The target is an AtuA-like ferredoxin-fold domain-containing protein from Actinomycetes.

Target sequence: MTVVTRRLWDIAHARAGDKGDSSILLLRTYPGEDFGTLVAVLTVARVAEHFQVPADAVSITPVPRLSALTLVVRGGLAGGVTRSPRVDPHGKTLSGHLLDLRVPWPVSDRHPDVEAS

Starting nanobody, numbered sequentially along its chain: QVQLQESGGGLVQAGGSLRLSCTYSGQTSNIGLLGWFRQAPGKERETVATIAVNFGVPQYADAVKGRFTISRDNAKDTVYLEMNSLKPEDTAVYYCASLSVYRDASGYFNWGQGTQVTVSS

A model of the two together, with the target as the first chain:
């Protein structure tokens, strides 16, 4: 097994909404992507750093029957990256920002998942 | 960084059961995933079952769903594979592995030495 870096964009799709001073995101793996790996690699620390909020402002809740994670990010709208143009250099939505996050992903050394060469 | 040691392999008749154990130690605080992998002669190593440590979420290969169960005893730093309704095609060396996950999006696999499981017809 080797470990490569993948963007969440290639692994899952996301939706976002607001509730008070918090952002609510739903992240669902595409068919064929391993949900258990996503759960294992998407940590509170990684999300908090990516959104530039304290770790205690992030919660993650698995919904395994939907192959989904629910994320709650407090302060992401009021003081986070999506509220300020300086911290959102591409004008991306909150869900688009989440999908830019990179994670480690195990792949087989001998698997010719060669992206066709 | 993480040491893993498997036990519980052996010879069993088709239809039988085995329980594999894997004790892990060392720098275990960054483990995100624990799992069982297997390699039959002349084949690539394949995933059997994994469990995401932070929430206890299991995943299984299609070939073993309904027959195998992964579980974890956090107090004993041990992950188990309970194998029921064993078939000759389950014959392989079974490896325990862990994925350490770090803040910089890097990750690292650690492997046990493997334990042989042989299912006779």
């Amino acid at each position: 097994m080797t470990v490569v870096t993948r963007r969440l964009w290639d692994i899952a799709h996301a939706r976002a909404g607001d509730k008070g001073d918090s952002s609510i995101l739903l992240l669902r793996t595409y068919p064929g992507e391993d949900f258990g790996t996503l759960v294992a690699v998407l940590t509170v620390a990684r999300v908090a750093e990516h959104f530039q909020v304290p770790a205690d402002a992030v919660s993650i809740t698995p919904v395994p029957r939907l192959s989904a994670l629910t994320l709650v990010v407090r302060g992401g709208l009021a003081g986070g990256v999506t509220r300020s143009p300086r911290v959102d250099p591409h004008g991306k939505t909150l869900s688009g920002h989440l999908l830019d996050l990179r994670v480690p992903w195990p792949v087989s050394d001998r698997h010719p998942d060669v992206e066709a060469s | 960084q993480v040491q893993l040691q498997e036990s519980g392999g052996g010879l069993v008749q088709a239809g039988g059961s085995l329980r594999l154990s894997c004790t892990y130690s060392g720098q275990t605080s960054n483990i995100g995933l624990l799992g069982w992998f297997r390699q039959a002669p002349g084949k690539e190593r394949e995933t059997v079952a994994t469990i995401a440590v932070n929430f206890g979420v299991p995943q299984y290969a299609d070939a073993v769903k309904g027959r195998f169960t992964i579980s974890r005893d956090n107090a004993k730093d041990t992950v188990y594979l309970e194998m029921n309704s064993l078939k000759p095609e389950d014959t392989a060396v079974y490896y325990c592995a862990s994925l350490s996950v770090y803040r910089d999006a890097s990750g690292y696999f650690n492997w046990g030495q493997g334990t042989q499981v042989t299912v006779s017809s």

Nothing here is measured in a lab: every structure is computed, and every outcome is judged from the predicted interface.

## Trial 1: Positions 33 and 105

What happens when the starting nanobody, the first baseline, receives L33T in CDR1 and A105V in CDR3?

The pair is predicted to be very harmful, leaving no reliable model of the complex. The binder's Leu33 rests against Ala40 in a target helix, while its Ala105 only grazes the target. Shorter, more polar threonine may lose the Ala40 contact, but the two effects cannot be separated.

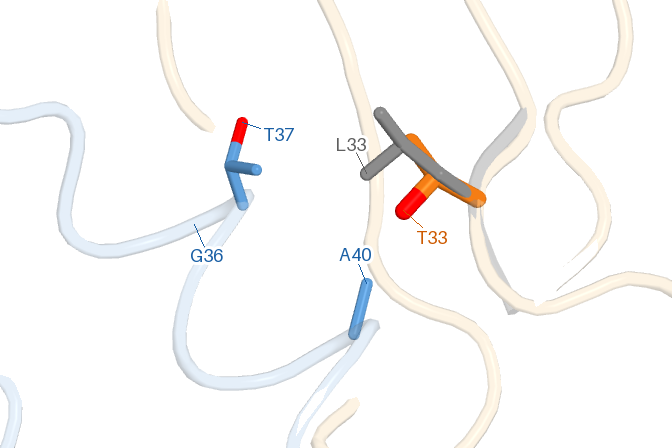
L33T near target Gly36, Thr37 and Ala40, overlaid on the baseline pose, with the old side chain gray, the new one orange and target residues blue. Each close-up shows one of several predicted models, with close polar atoms joined by dashes; only those that persist from model to model count as bonds in the text.

## Trial 2: Position 33

How does L33V fare alone?

It is predicted to bind far worse, and its placement becomes uncertain. Valine is hydrophobic like leucine, so that property is not enough. It is also shorter and branches next to the backbone, which may keep it from settling against the target's Ala40.

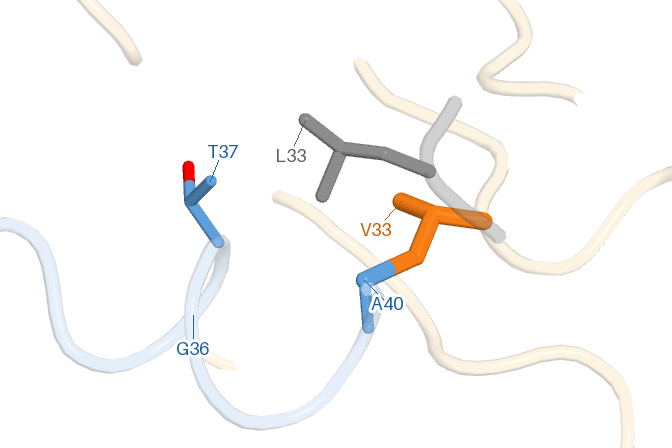
L33V beside target Gly36, Thr37 and Ala40.

## Trial 3: Positions 33 and 57

What about L33I together with V57A in CDR2?

Much worse binding is predicted, again without a dependable pose. Isoleucine matches leucine's size but branches early, like valine and threonine, so shape may matter against the target's Ala40. However, V57A also trims a side chain that touches target Phe35 and Pro62, and either mutation could be responsible.

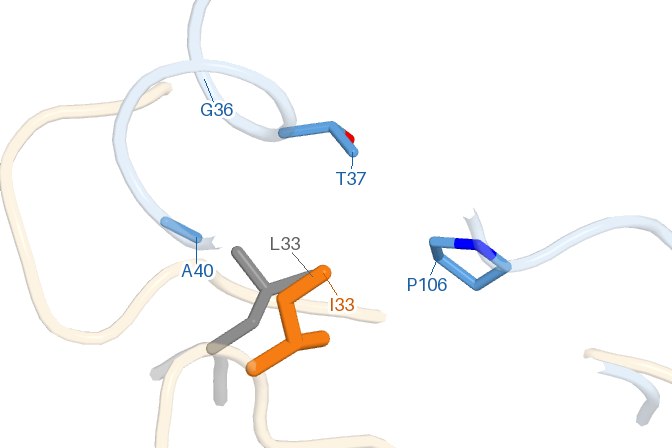
L33I with target Gly36, Thr37, Ala40 and Pro106.

## Trial 4: Position 109

What does F109L do in CDR3?

This mutation is predicted to be helpful and joins the baseline. Leucine keeps phenylalanine's contacts with the target's strand residues Val3 and Pro106, while binder Gln59 loses touch with target Gly36. The nonpolar patch evidently needs no aromatic ring, though the contacts do not explain the gain.

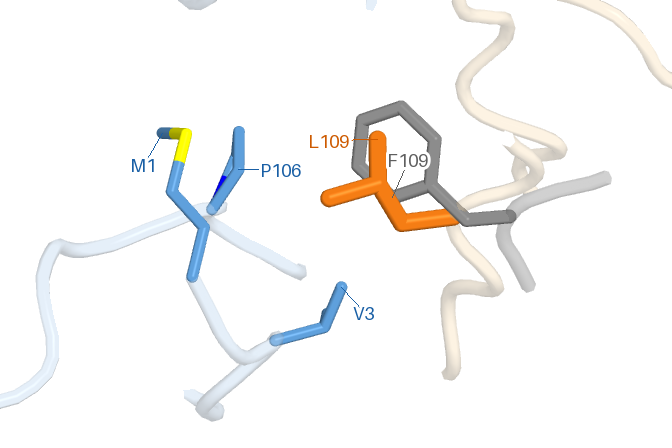
F109L next to target Met1, Val3 and Pro106.

## Trial 5: Positions 55 and 99

How does the baseline respond to F55L in CDR2 and L99K in CDR3?

The combination is predicted to be severely harmful, and no convincing complex forms in the model. The binder's Phe55 covers target Val39, Ile60 and Pro62, and its Leu99 leans on target Pro106. Both patches are nonpolar, so shrinking the first side chain or charging the second could each be costly.

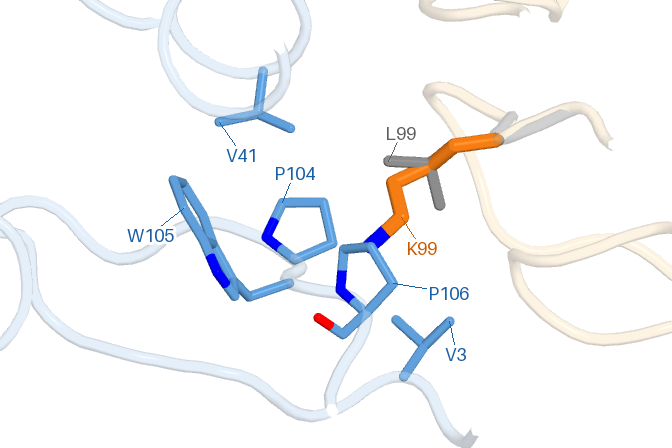
L99K overlaid on the baseline pose, near target Val3, Val41, Pro104 and Pro106.

## Trial 6: Positions 50 and 107

What follows from T50D in CDR2 and G107R in CDR3?

The variant is predicted to bind much worse and cannot be placed with confidence. Binder Thr50 lies at the fringe of target Asp34 and Gly36, and binder Gly107 skims target Val3 and Pro104. The new aspartate might repel Asp34, or the bulky arginine might crowd the strands.

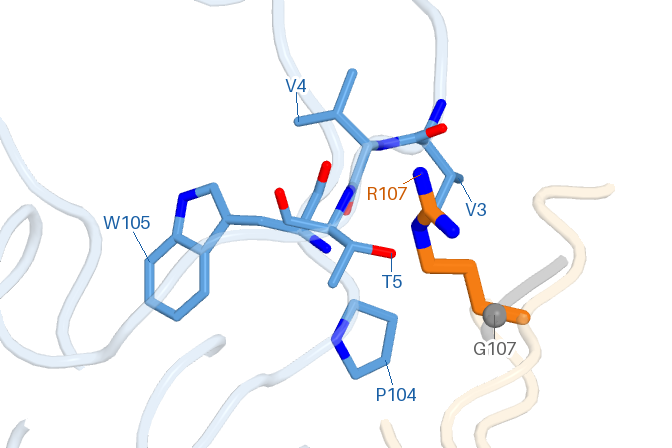
G107R overlaid on the baseline pose, near target Val3, Thr5 and Pro104.

## Trial 7: Position 108

Does Y108F in CDR3 make a difference?

It is predicted to be harmless but brings no gain, so the baseline keeps tyrosine. Either ring only brushes the target's Val3, suggesting that the tyrosine hydroxyl contributes little.

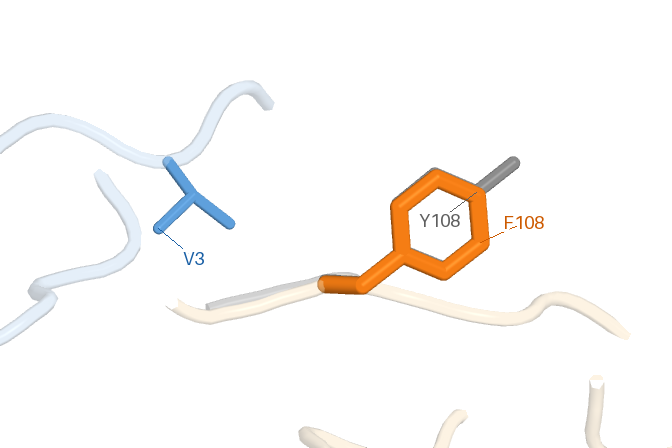
Y108F beside target Val3.

## Trial 8: Position 32

What is the effect of G32I in CDR1?

The mutation is predicted to be very harmful, with no trustworthy pose remaining. The binder's Gly32 sits just at the edge of the target's Ala40. A large branched side chain may collide with that helix or distort the loop carrying binder Leu33.

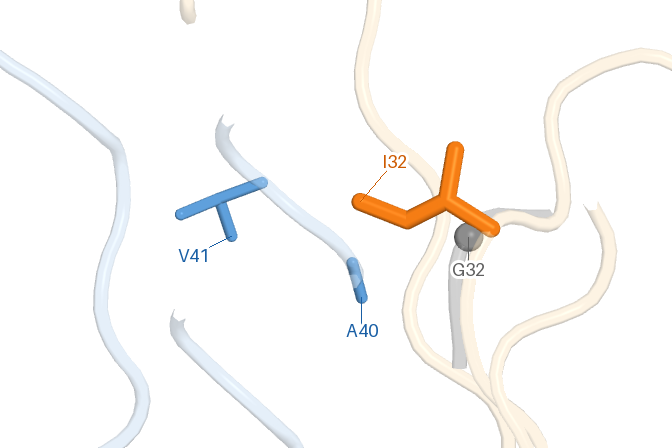
G32I near target Ala40 and Val41.

## Trial 9: Positions 54 and 105

How do N54Q in CDR2 and A105L in CDR3 fare together?

This design is predicted to bind better, and both mutations enter the baseline. The binder's Asn54 hydrogen-bonds to the backbone of target Val39, and the longer glutamine reaches the backbone of Leu42 as well. Leu105 turns alanine's glancing contacts into real packing against target Arg102 and Val103. Either could account for the gain.

Elsewhere, the backbone of binder Tyr102 gains a hydrogen bond to target Arg46, binder Leu109 meets target Thr2, and binder Val101 leaves target Val41.

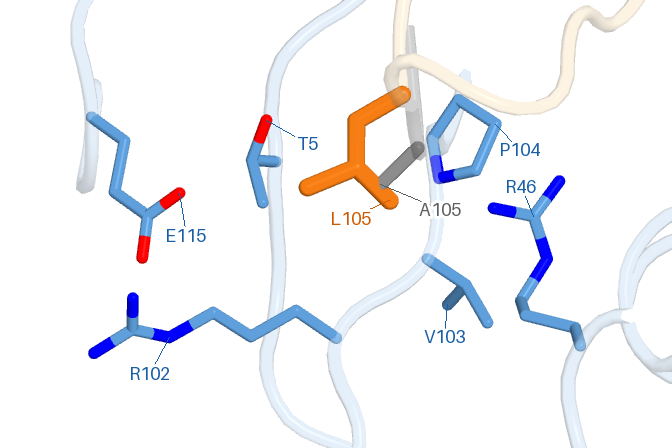
A105L among target Thr5, Arg46, Arg102, Val103 and Pro104.

## Trial 10: Position 55

What does F55E do to the new baseline?

Far worse binding is predicted, and the model no longer settles on a clear pose. The binder's Phe55 now lies against target Ile60 and Pro62. Glutamate removes the ring and brings a charge to this nonpolar surface, probably sacrificing both packing and the water that charge needs.

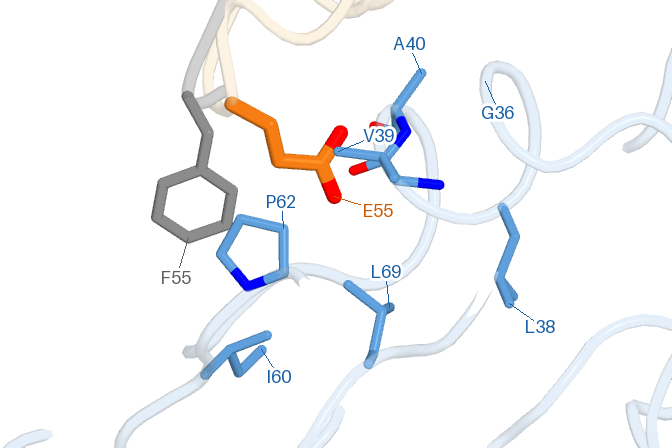
F55E overlaid on the baseline pose, near target Val39, Ile60 and Pro62.

## Trial 11: Positions 108 and 109

What happens with the neighboring CDR3 mutations Y108T and L109I?

The pair is predicted to be helpful and is carried forward. Thr108, like tyrosine, makes only slight contact with target Val3. Ile109 retains leucine's contacts with target Met1, Thr2 and Val3 but gives up Pro106. Early-branching residues may suit this stretch of backbone, though the contacts neither explain the gain nor show which mutation supplies it.

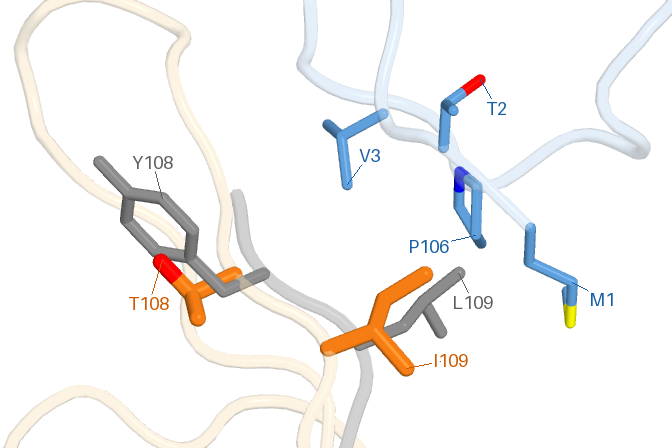
Y108T and L109I with target Met1, Thr2, Val3 and Pro106.

## Trial 12: Positions 54 and 105

How does Q54T combine with L105A?

Together they are predicted to be strongly harmful. The short Thr54 loses glutamine's hydrogen bonds to the backbone of target Val39 and Leu42, and Ala105 gives up leucine's packing against target Arg102 and Val103. Binder Ile109 trades target Thr2 for Pro106, and binder Val101 regains target Val41, but these shifts apparently cannot compensate.

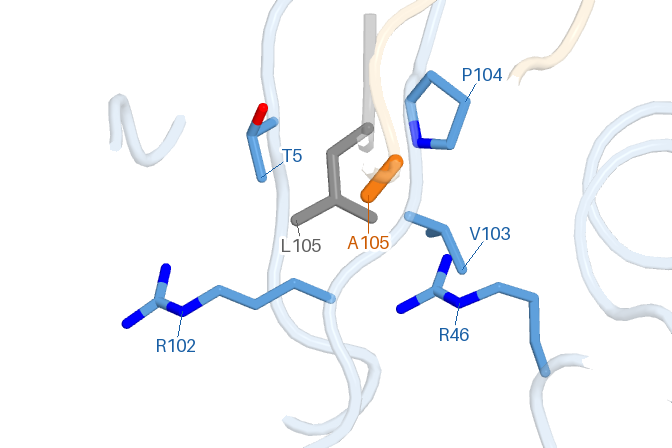
L105A facing target Thr5, Arg46, Arg102, Val103 and Pro104.

## Trial 13: Positions 54 and 103

And if Q54T is paired with R103P in CDR3?

The variant is predicted to bind worse. Thr54 again misses the hydrogen bonds to the target backbone. The binder's Arg103 forms a salt bridge with the target's helical Glu49, whereas proline merely grazes target Arg46. Binder Ala52 also loses target Ala40, while binder Glu44 picks up target Arg110. The lost polar links are plausible causes, but neither mutation is tested alone.

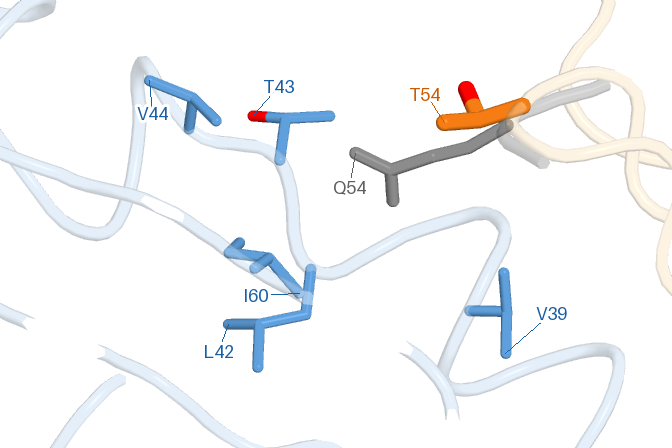
Q54T near target Val39, Leu42 and Thr43.

## Trial 14: Position 105

What comes of L105I?

The swap is predicted to be harmless, with no advantage, and leucine stays. Isoleucine keeps the contacts with target Arg102 and Val103 and adds Pro104. This site seems to accept either shape of medium-sized aliphatic side chain.

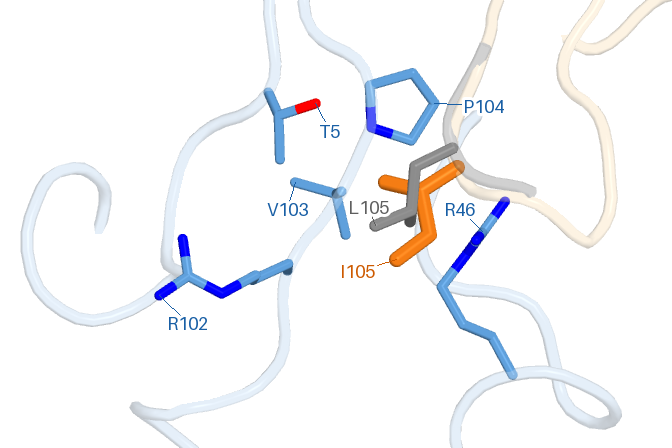
L105I against target Arg102, Val103 and Pro104.

## Trial 15: Positions 32 and 99

How does the baseline take G32A with L99I?

Predicted binding is about unchanged, and neither mutation is kept. Ala32 makes fuller contact with target Ala40 than glycine does, Ile99 touches target Pro106 as leucine does, and binder Glu44 meets target Arg110. Set beside G32I, this suggests that position 32 has room for a methyl group but not for much more.

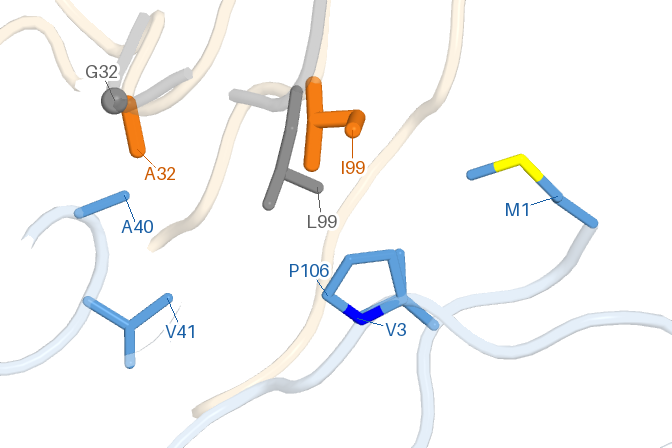
G32A and L99I with target Val3, Ala40, Val41 and Pro106.

## Trial 16: Position 105

What about L105Y?

Tyrosine is predicted to be harmful. Its backbone hydrogen-bonds to target Thr5, and it lies against target Arg46 and Arg102, but leucine's contact with Val103 disappears. Binder Gln59 also loses target Phe35, while binder Val101 gains target Val41. The ring may be too large to nestle where leucine and isoleucine do, and a new hydrogen bond does not guarantee improvement.

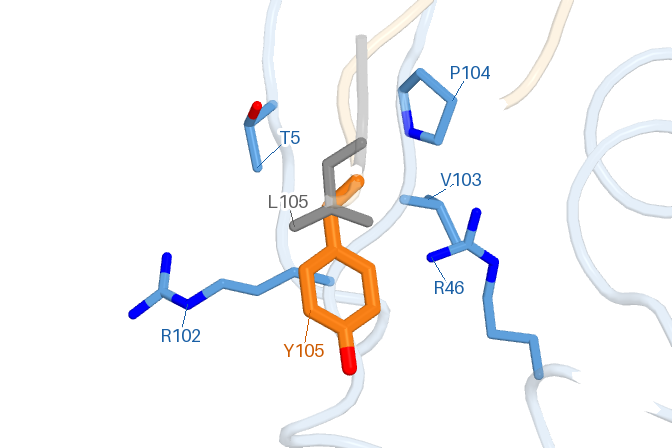
L105Y among target Thr5, Arg46, Arg102 and Val103.

## Trial 17: Positions 102 and 103

What is the result of Y102Q and R103G in CDR3?

Worse binding is predicted, so the baseline stands. Gln102 preserves the hydrogen bond to target Arg46, which comes from the binder's backbone, and binder Asp104 adds a similar one. Gly103, however, cannot form the salt bridge to target Glu49. That loss is shared with R103P and is a likely cause, although both trials include another mutation.

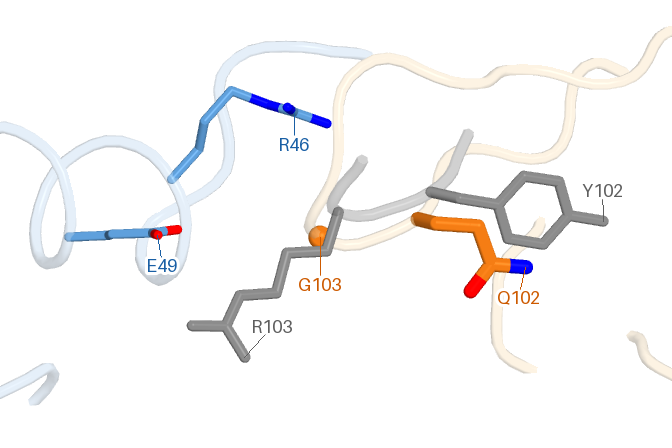
Y102Q and R103G near target Arg46 and Glu49.

## The final design

The best design comes from trial 11. It carries N54Q, A105L, Y108T and F109I, has a confidently modelled interface, and is predicted to bind far better than the starting nanobody.

Final sequence: QVQLQESGGGLVQAGGSLRLSCTYSGQTSNIGLLGWFRQAPGKERETVATIAVQFGVPQYADAVKGRFTISRDNAKDTVYLEMNSLKPEDTAVYYCASLSVYRDLSGTINWGQGTQVTVSS

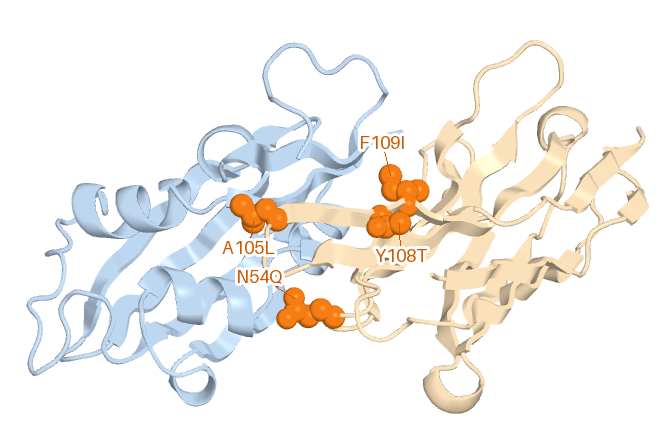
The final complex, with the target pale blue, the binder pale orange and side chains that differ from the start as orange spheres.

## What this target wants

The predictions favor closely fitted nonpolar contacts around the target's Phe35 to Val41 helix and nearby Ile60 and Pro62. On the binder, that means leucine at 33 against Ala40, glycine or alanine at 32, and phenylalanine at 55, supported by Ala52 and Val57. Along the target's strands, they favor leucine or isoleucine at binder positions 99, 105 and 109, facing Pro106, Arg102 and Val103, and the N-terminal residues respectively. Position 108 makes little contact and accepts a ring or threonine.

The favored polar links run from binder Gln54 to the backbone of target Val39 and Leu42, from binder Arg103 to target Glu49, and from the binder's backbone at 102 to target Arg46. Evidence for these comes from paired mutations and is less certain.

The clearest things to avoid in the binder are valine at 33, isoleucine at 32, glutamate at 55 and tyrosine at 105. More tentatively, the predictions argue against threonine at 54, losing Arg103, and adding charge at 50, 99 or 107.